The target is a histidine triad (HIT) protein from Sutterellaceae.

Target sequence: MSENCPLCALPAGQILWQDELVCVINPGENRIPGFTRVVLKKHIAEMSALSEKERIHVMNAVNAVETLMLRMMRPDKVNLASLGNMVPHLHWHVIPRWKNDPWFPDSVWSAARRSDNAADTKARQLLAEQFFKALPRALNAAFQ

Starting nanobody, numbered sequentially: EVQLVESGGGLVQAGGSLRLSCVASGITIEYGVLAWYRQPPGNERDWVATIHLDRAAYADSVKGRFTVSRDNAKNTLYLQMNSLEPEDTATYYCWDYFKRIWGQGTLVTVSS

Backbone model:
Amino acid sequence: MSENCPLCALPAGQILWQDELVCVINPGENRIPGFTRVVLKKHIAEMSALSEKERIHVMNAVNAVETLMLRMMRPDKVNLASLGNMVPHLHWHVIPRWKNDPWFPDSVWSAARRSDNAADTKARQLLAEQFFKALPRALNAAFQ
Amino acid sequence: EVQLVESGGGLVQAGGSLRLSCVASGITIEYGVLAWYRQPPGNERDWVATIHLDRAAYADSVKGRFTVSRDNAKNTLYLQMNSLEPEDTATYYCWDYFKRIWGQGTLVTVSS
């Protein structure tokens, strides 16, 4: 049933933190330093299929990722998106956005409006490394 | 007022070494993202190196020859340049990501 789902069997190298309900992963989206996903462990497509307690748990993880991202990477905005048309297994994208990124103000799934700023890309890549290193501690603290 | 002031440029023979300094005032560089860029004569500004906390990244053309570092007590960014080549001739600038500011630059000339 879920054998062809890429989110049912995540590569260990992508997993930044996990608990009994979710995995927080670095999907390796090099175009957007800091791009993070919160992936439900169970193969369930929609938020409404979760209990209230499970929905709150998922969103607390999402909010912890966003909070640390805002603090450490200082994006102009964070985008939160579930989507799932290609992979109907519940996951939340947590996406740092800047006014000069290639797509702003459009979604990152739209046609690019401008080229990458090379200087900012290098800086954001280093910021993203530190952000990913700090995520496990931030997520542990959020679920105390 | 926030300022970045580079120094340490000069004339050096190919194969030689120089250490550039960038003194920051009005900001604390410890938790910042700081970079070195260079502008060869008649060309666009090229990325050289970036440092954040304990991590540094380098352009391929300088990897193994240049080292970026900082001294938090002196609020100073450094670029150690070894095995200099004539192609390294440029004005070198420091840059702060969060404040979006550039220094005035320091000229490095590498002669054959």
């Amino acid at each position: 049933m879920s054998e062809n789902c890429p989110l049912c069997a995540l590569p260990a190298g992508q997993i930044l933190w996990q608990d009994e309900l979710v995995c927080v992963i670095n999907p390796g989206e090099n175009r957007i330093p800091g791009f993070t996903r919160v992936v439900l462990k169970k193969h369930i497509a929609e938020m409404s299929a979760l209990s209230e307690k499970e929905r709150i748990h998922v969103m607390n993880a999402v909010n912890a990722v966003e909070t640390l991202m805002l603090r450490m990477m200082r994006p102009d905005k964070v985008n939160l998106a579930s989507l799932g048309n290609m992979v109907p297994h519940l996951h939340w994208h947590v996406i740092p956005r800047w006014k000069n990124d290639p797509w702003f103000p459009d979604s990152v799934w739209s046609a690019a409006r401008r080229s990458d700023n090379a200087a900012d890309t290098k800086a954001r890549q280093l910021l993203a490394e530190q952000f990913f290193k700090a995520l496990p501690r931030a997520l542990n603290a959020a679920f105390q | 007022e926030v300022q970045l002031v580079e120094s340490g440029g000069g004339l050096v023979q190919a194969g030689g070494s120089l250490r550039l300094s960038c003194v920051a005032s009005g900001i604390t560089i410890e938790y910042g993202v700081l970079a070195w860029y260079r502008q060869p004569p008649g060309n666009e500004r090229d990325w050289v190196a970036t440092i954040h906390l304990d991590r540094a990244a380098y352009a391929d053309s300088v990897k193994g020859r240049f080292t970026v570092s900082r001294d938090n007590a002196k609020n100073t960014l450094y670029l150690q340049m070894n095995s200099l080549e004539p192609e390294d001739t440029a004005t070198y600038y420091c840059w702060d990501y969060f404040k979006r500011i550039w220094g005035q630059g320091t000229l490095v000339t590498v002669s054959s």

All structures and outcomes here are computed predictions, not experimental findings.

## Step 1: Y31N

Y31, in the binder's CDR1, makes no lasting contact with the target. With asparagine there, predicted binding is about the same, and the starting design remains the template. N31 finds no partner either, which probably explains the indifference.

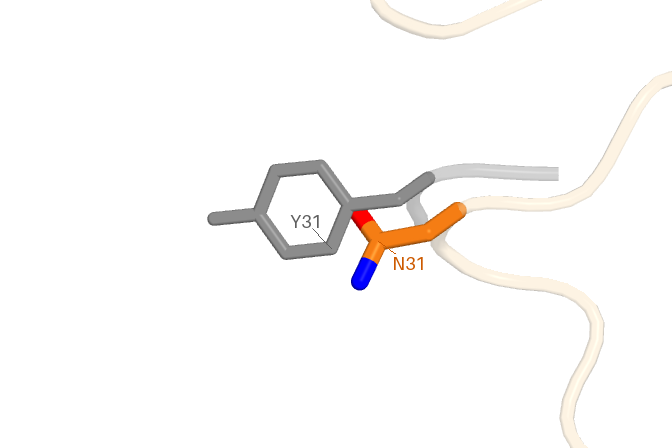
Y31N, with the old side chain gray and the new one orange; target residues, blue in these close-ups, are too distant to appear. Each close-up shows one of several predicted models, with close polar atoms joined by dashes; the description keeps to bonds found in a majority of the models.

## Step 2: R100Y

In CDR3, R100 forms a salt bridge with target D120 while lying near the target's positive R124. The tyrosine variant is predicted to bind more weakly and is dropped. Y100 rests against target D120 and hydrogen-bonds to it and N117, but this apparently cannot replace the charge pair.

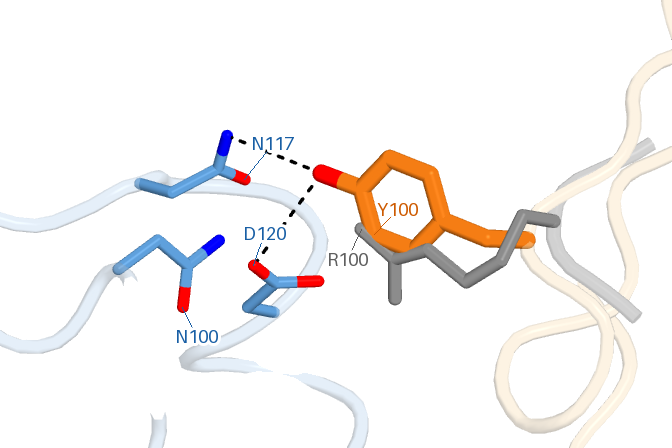
R100Y beside target N100, N117 and D120.

## Step 3: A57V

A57 in CDR2 has no consistent target partner. With valine, the design is predicted to bind more tightly and becomes the template. V57 reaches target L126, plausibly covering hydrophobic surface that alanine leaves open, and binder Y97 settles against target R124.

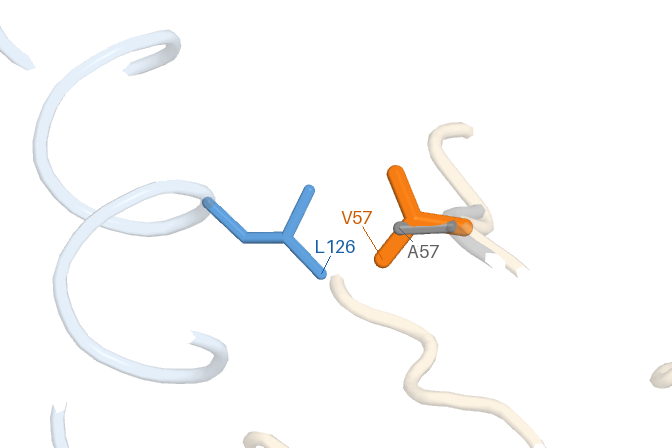
A57V with target L126.

## Step 4: R55G and R100Y

Both arginines make salt bridges, R55 from CDR2 to target E129 and R100 to target D120. The double mutant is predicted to bind far more weakly, so the template stands. It has no reliable placement on the target. Losing both bridges may be responsible, though glycine could also loosen CDR2.

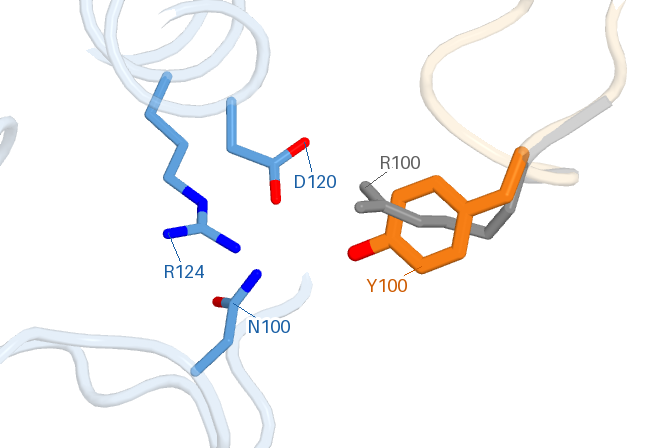
R100Y, with the variant laid onto the template's pose, near target N100, D120 and R124.

## Step 5: I51V

I51 in CDR2 only grazes target L126. Shortening it leaves predicted binding essentially unchanged, and the template keeps isoleucine. V51 is just as marginal, suggesting that the missing methyl group matters little, although binder Y97 no longer leans on target R124.

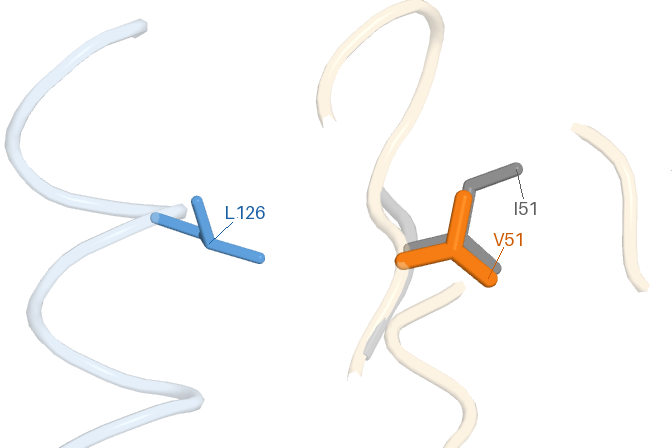
I51V near target L126.

## Step 6: R55K and F98D

Binder R55 pairs with target E129, while F98 in CDR3 lies against target R74 and L127. This variant is predicted to bind much more weakly and is set aside. No dependable pose emerges. Lysine keeps the charge, so an aspartate beside a leucine is the likelier culprit, but the mutations are not tested separately.

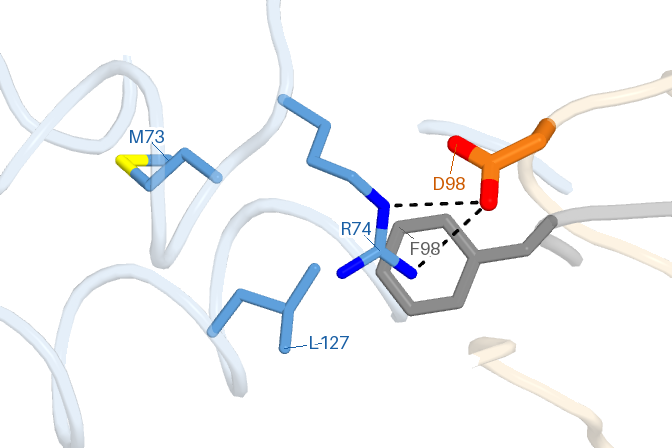
F98D with target M73, R74 and L127.

## Step 7: R55D

This mutation reverses the charge of the residue bridging to target E129. The result is predicted to bind more tightly and is the new template. D55 hydrogen-bonds to target Q130, and binder H52 gains hydrogen bonds to it too, one involving backbone. Binder L53 leaves that glutamine, while binder W95 reaches target A123. The shorter side chain may let CDR2 form a polar network worth more than the salt bridge.

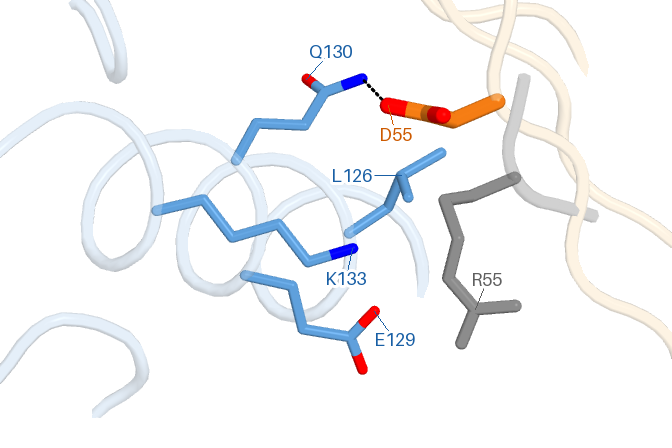
R55D among target L126, E129, Q130 and K133.

## Step 8: Y97F and F98G

In CDR3, Y97 hydrogen-bonds to target W98 and R124 and nestles among D120, A123, R124 and L127. Its neighbour F98 covers target R74 and L127. Mutated together, they give a design predicted to bind far more weakly, which is discarded. Its pose is uncertain, and the lost hydroxyl, the lost ring or both could be to blame.

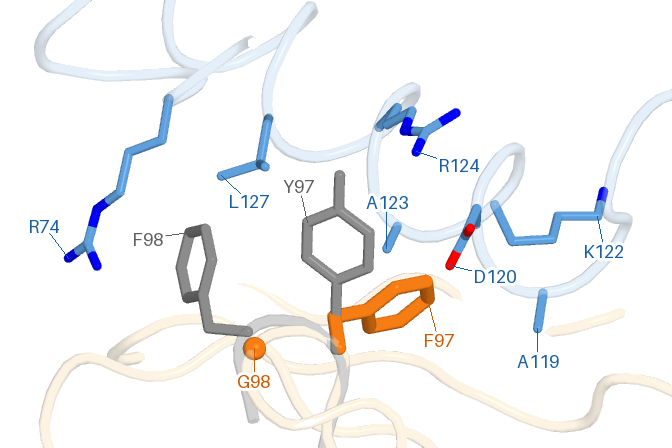
Y97F and F98G laid onto the template's pose, with target residues including R74, D120, A123, R124 and L127.

## Step 9: V33P

V33 in CDR1 touches target A123 and L127. The proline version is predicted to bind more weakly, so valine stays. Of those two partners, P33 keeps only L127. Binder Y37 also loses target A119, and H52 its hydrogen bonds to target Q130, suggesting that proline's constrained backbone shifts how the nanobody sits.

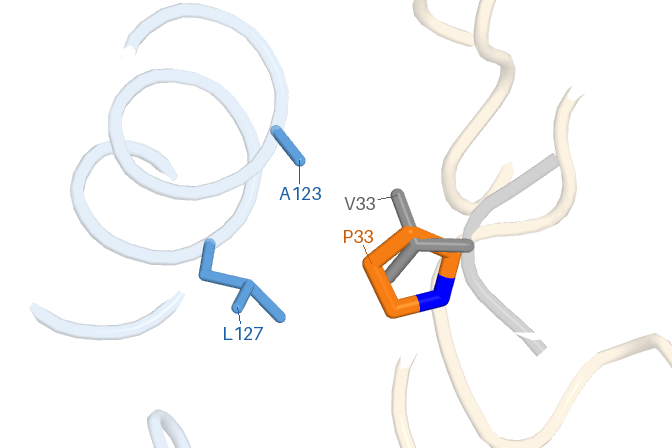
V33P facing target A123 and L127.

## Step 10: T50L and I51L

In CDR2, T50 rests on target L126, which I51 merely brushes. With two leucines, the nanobody is predicted to bind more tightly, and both enter the template. L50 spans target K122, A123 and L126, while L51 remains peripheral. Broader nonpolar coverage of the helix by L50 is the likely reason, though this step cannot divide the credit.

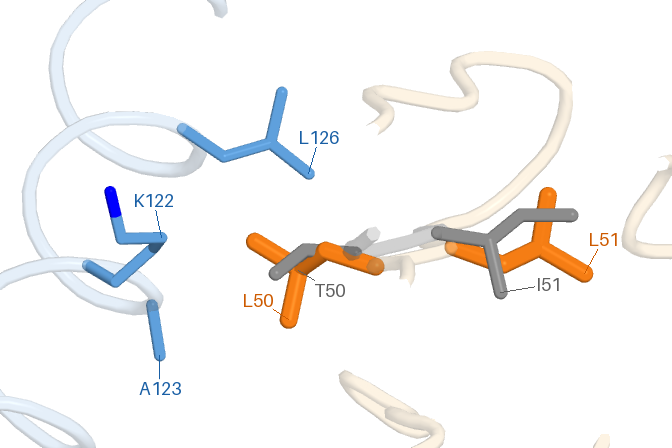
T50L and I51L with target K122, A123 and L126.

## Step 11: L51Y

Binder L51 has only a glancing contact with target L126. Given tyrosine, the design is predicted to bind more weakly, and leucine is retained. Y51 is equally peripheral, so the contacts do not explain the loss.

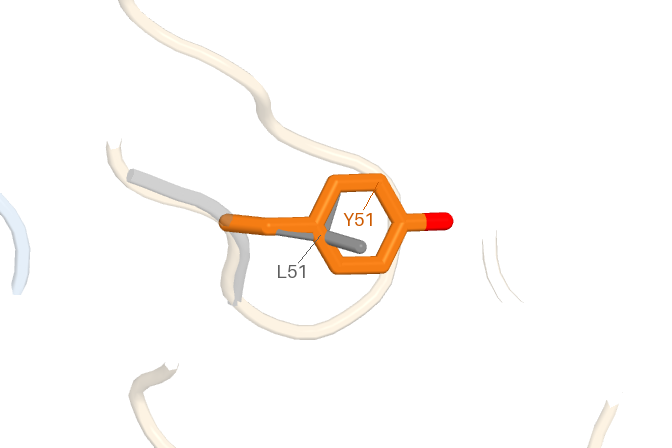
L51Y, with no target residue near enough to draw.

## Step 12: Y97W

Binder Y97 sits against the target helix and hydrogen-bonds to target W98 and R124. The tryptophan variant is predicted to bind far more weakly and is not kept. It cannot be placed with confidence. Perhaps the larger ring fits poorly and cannot reproduce tyrosine's hydrogen bonds.

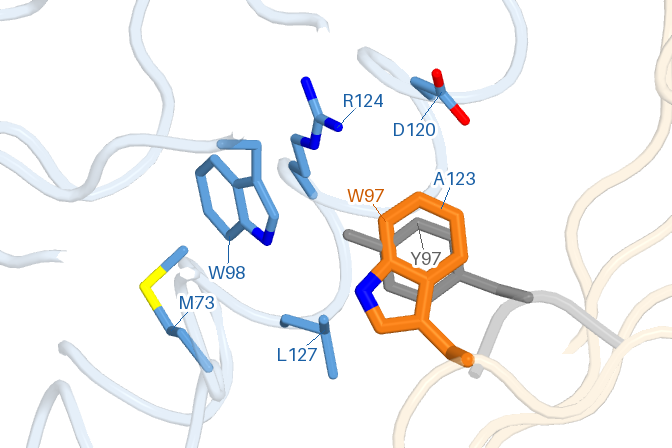
Y97W among target M73, W98, D120, A123, R124 and L127.

## Step 13: D55R

Binder D55, hydrogen-bonded to target Q130, returns to arginine. The revertant is predicted to bind more weakly, leaving aspartate in the template. R55 regains the bridge to target E129 and touches L126, but H52 loses its hydrogen bonds to target Q130, and L50 loses target A123. As in step 7, the glutamine network seems the better bargain.

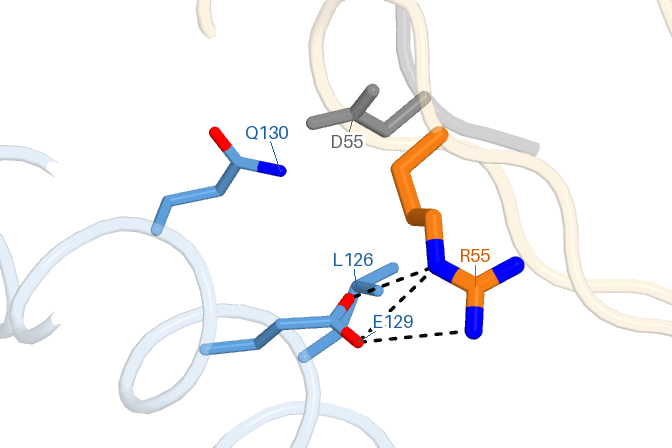
D55R beside target L126, E129 and Q130.

## Step 14: L50T and K99R

Binder L50 covers target K122, A123 and L126, whereas K99 in CDR3 has no stable contact. Carrying both mutations, the design is predicted to bind much more weakly, and neither is adopted. T50 holds only target L126, R99 brings positive charge near target R74, and H52's hydrogen bonds to target Q130 disappear. Reduced coverage and repulsion may both contribute.

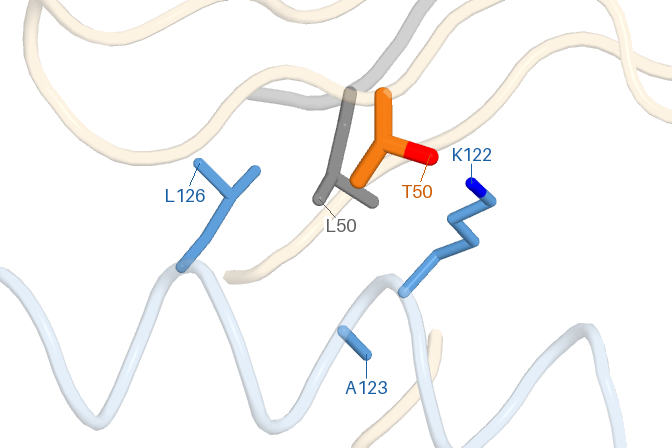
L50T with target K122, A123 and L126.

## Step 15: F98I

Binder F98, lying against target R74 and L127, now changes alone. With isoleucine, the nanobody is predicted to bind far more weakly, so the template is unchanged. No trustworthy pose results. Hydrophobicity alone seems insufficient, and a flat ring may be what suits the arginine and leucine.

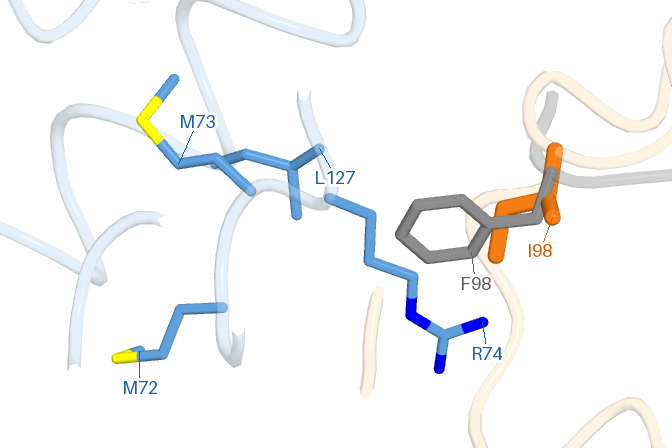
F98I laid onto the template's pose, near target M72, M73, R74 and L127.

## Step 16: H52F

H52 in CDR2 contacts target L126, L127 and Q130, hydrogen-bonding to the glutamine. The phenylalanine mutant is predicted to bind much more weakly and is dropped. F52 touches the same residues without the hydrogen bonds, which argues that histidine's polar nitrogens matter here.

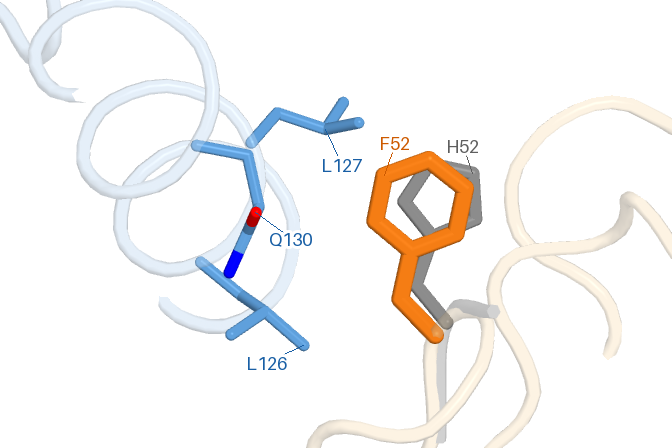
H52F against target L126, L127 and Q130.

## Step 17: G32L

G32 in CDR1 has no persistent target contact. With leucine, the design is predicted to bind far more weakly, and glycine stays. L32 gains no partner, while binder H52 loses its contact with target L127 and its backbone hydrogen bond with Q130. The effect is probably indirect, with added bulk disturbing the neighbouring loops.

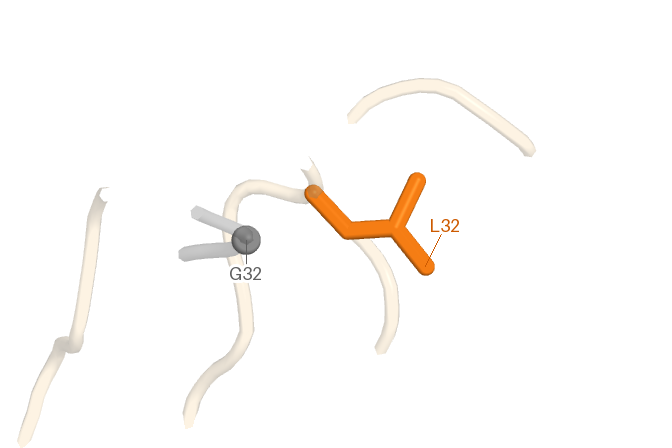
L32 in place of G32 (G32L), with no target residue close enough to show.

## What this target favors

The best design carries T50L, I51L, R55D and A57V, and is predicted to bind far more tightly than the start, with a confidently modelled interface.

Final sequence: EVQLVESGGGLVQAGGSLRLSCVASGITIEYGVLAWYRQPPGNERDWVALLHLDDAVYADSVKGRFTVSRDNAKNTLYLQMNSLEPEDTATYYCWDYFKRIWGQGTLVTVSS

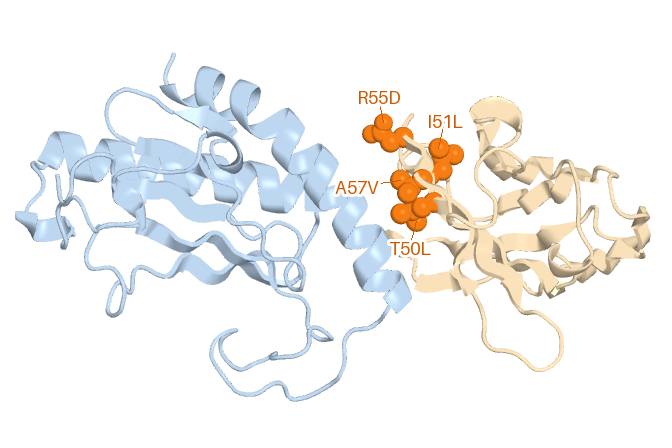
The final complex, with the target pale blue, the binder pale orange and the side chains that differ from the start as orange spheres.

The predictions favor covering the target's helical face from A119 to Q130 with nonpolar side chains. Binder V33 and L50 do this alongside W95 and the framework's Y37 and W47, although those aromatics are never varied. V57 helps when introduced but has no steady contact in the final interface.

In CDR3, they favor tyrosine at 97 for its fit and hydrogen bonds, phenylalanine at 98 against target R74 and L127, and arginine at 100 opposite target D120. In CDR2, they prefer histidine at 52 and aspartate at 55, both bonded to target Q130, over a salt bridge to target E129.

They disfavor a larger ring at binder position 97, losing the ring at 98, a nonpolar ring at 52 and proline at 33. Added bulk at 32 or 51 is also predicted to cost affinity, even though those positions have little or no contact with the target.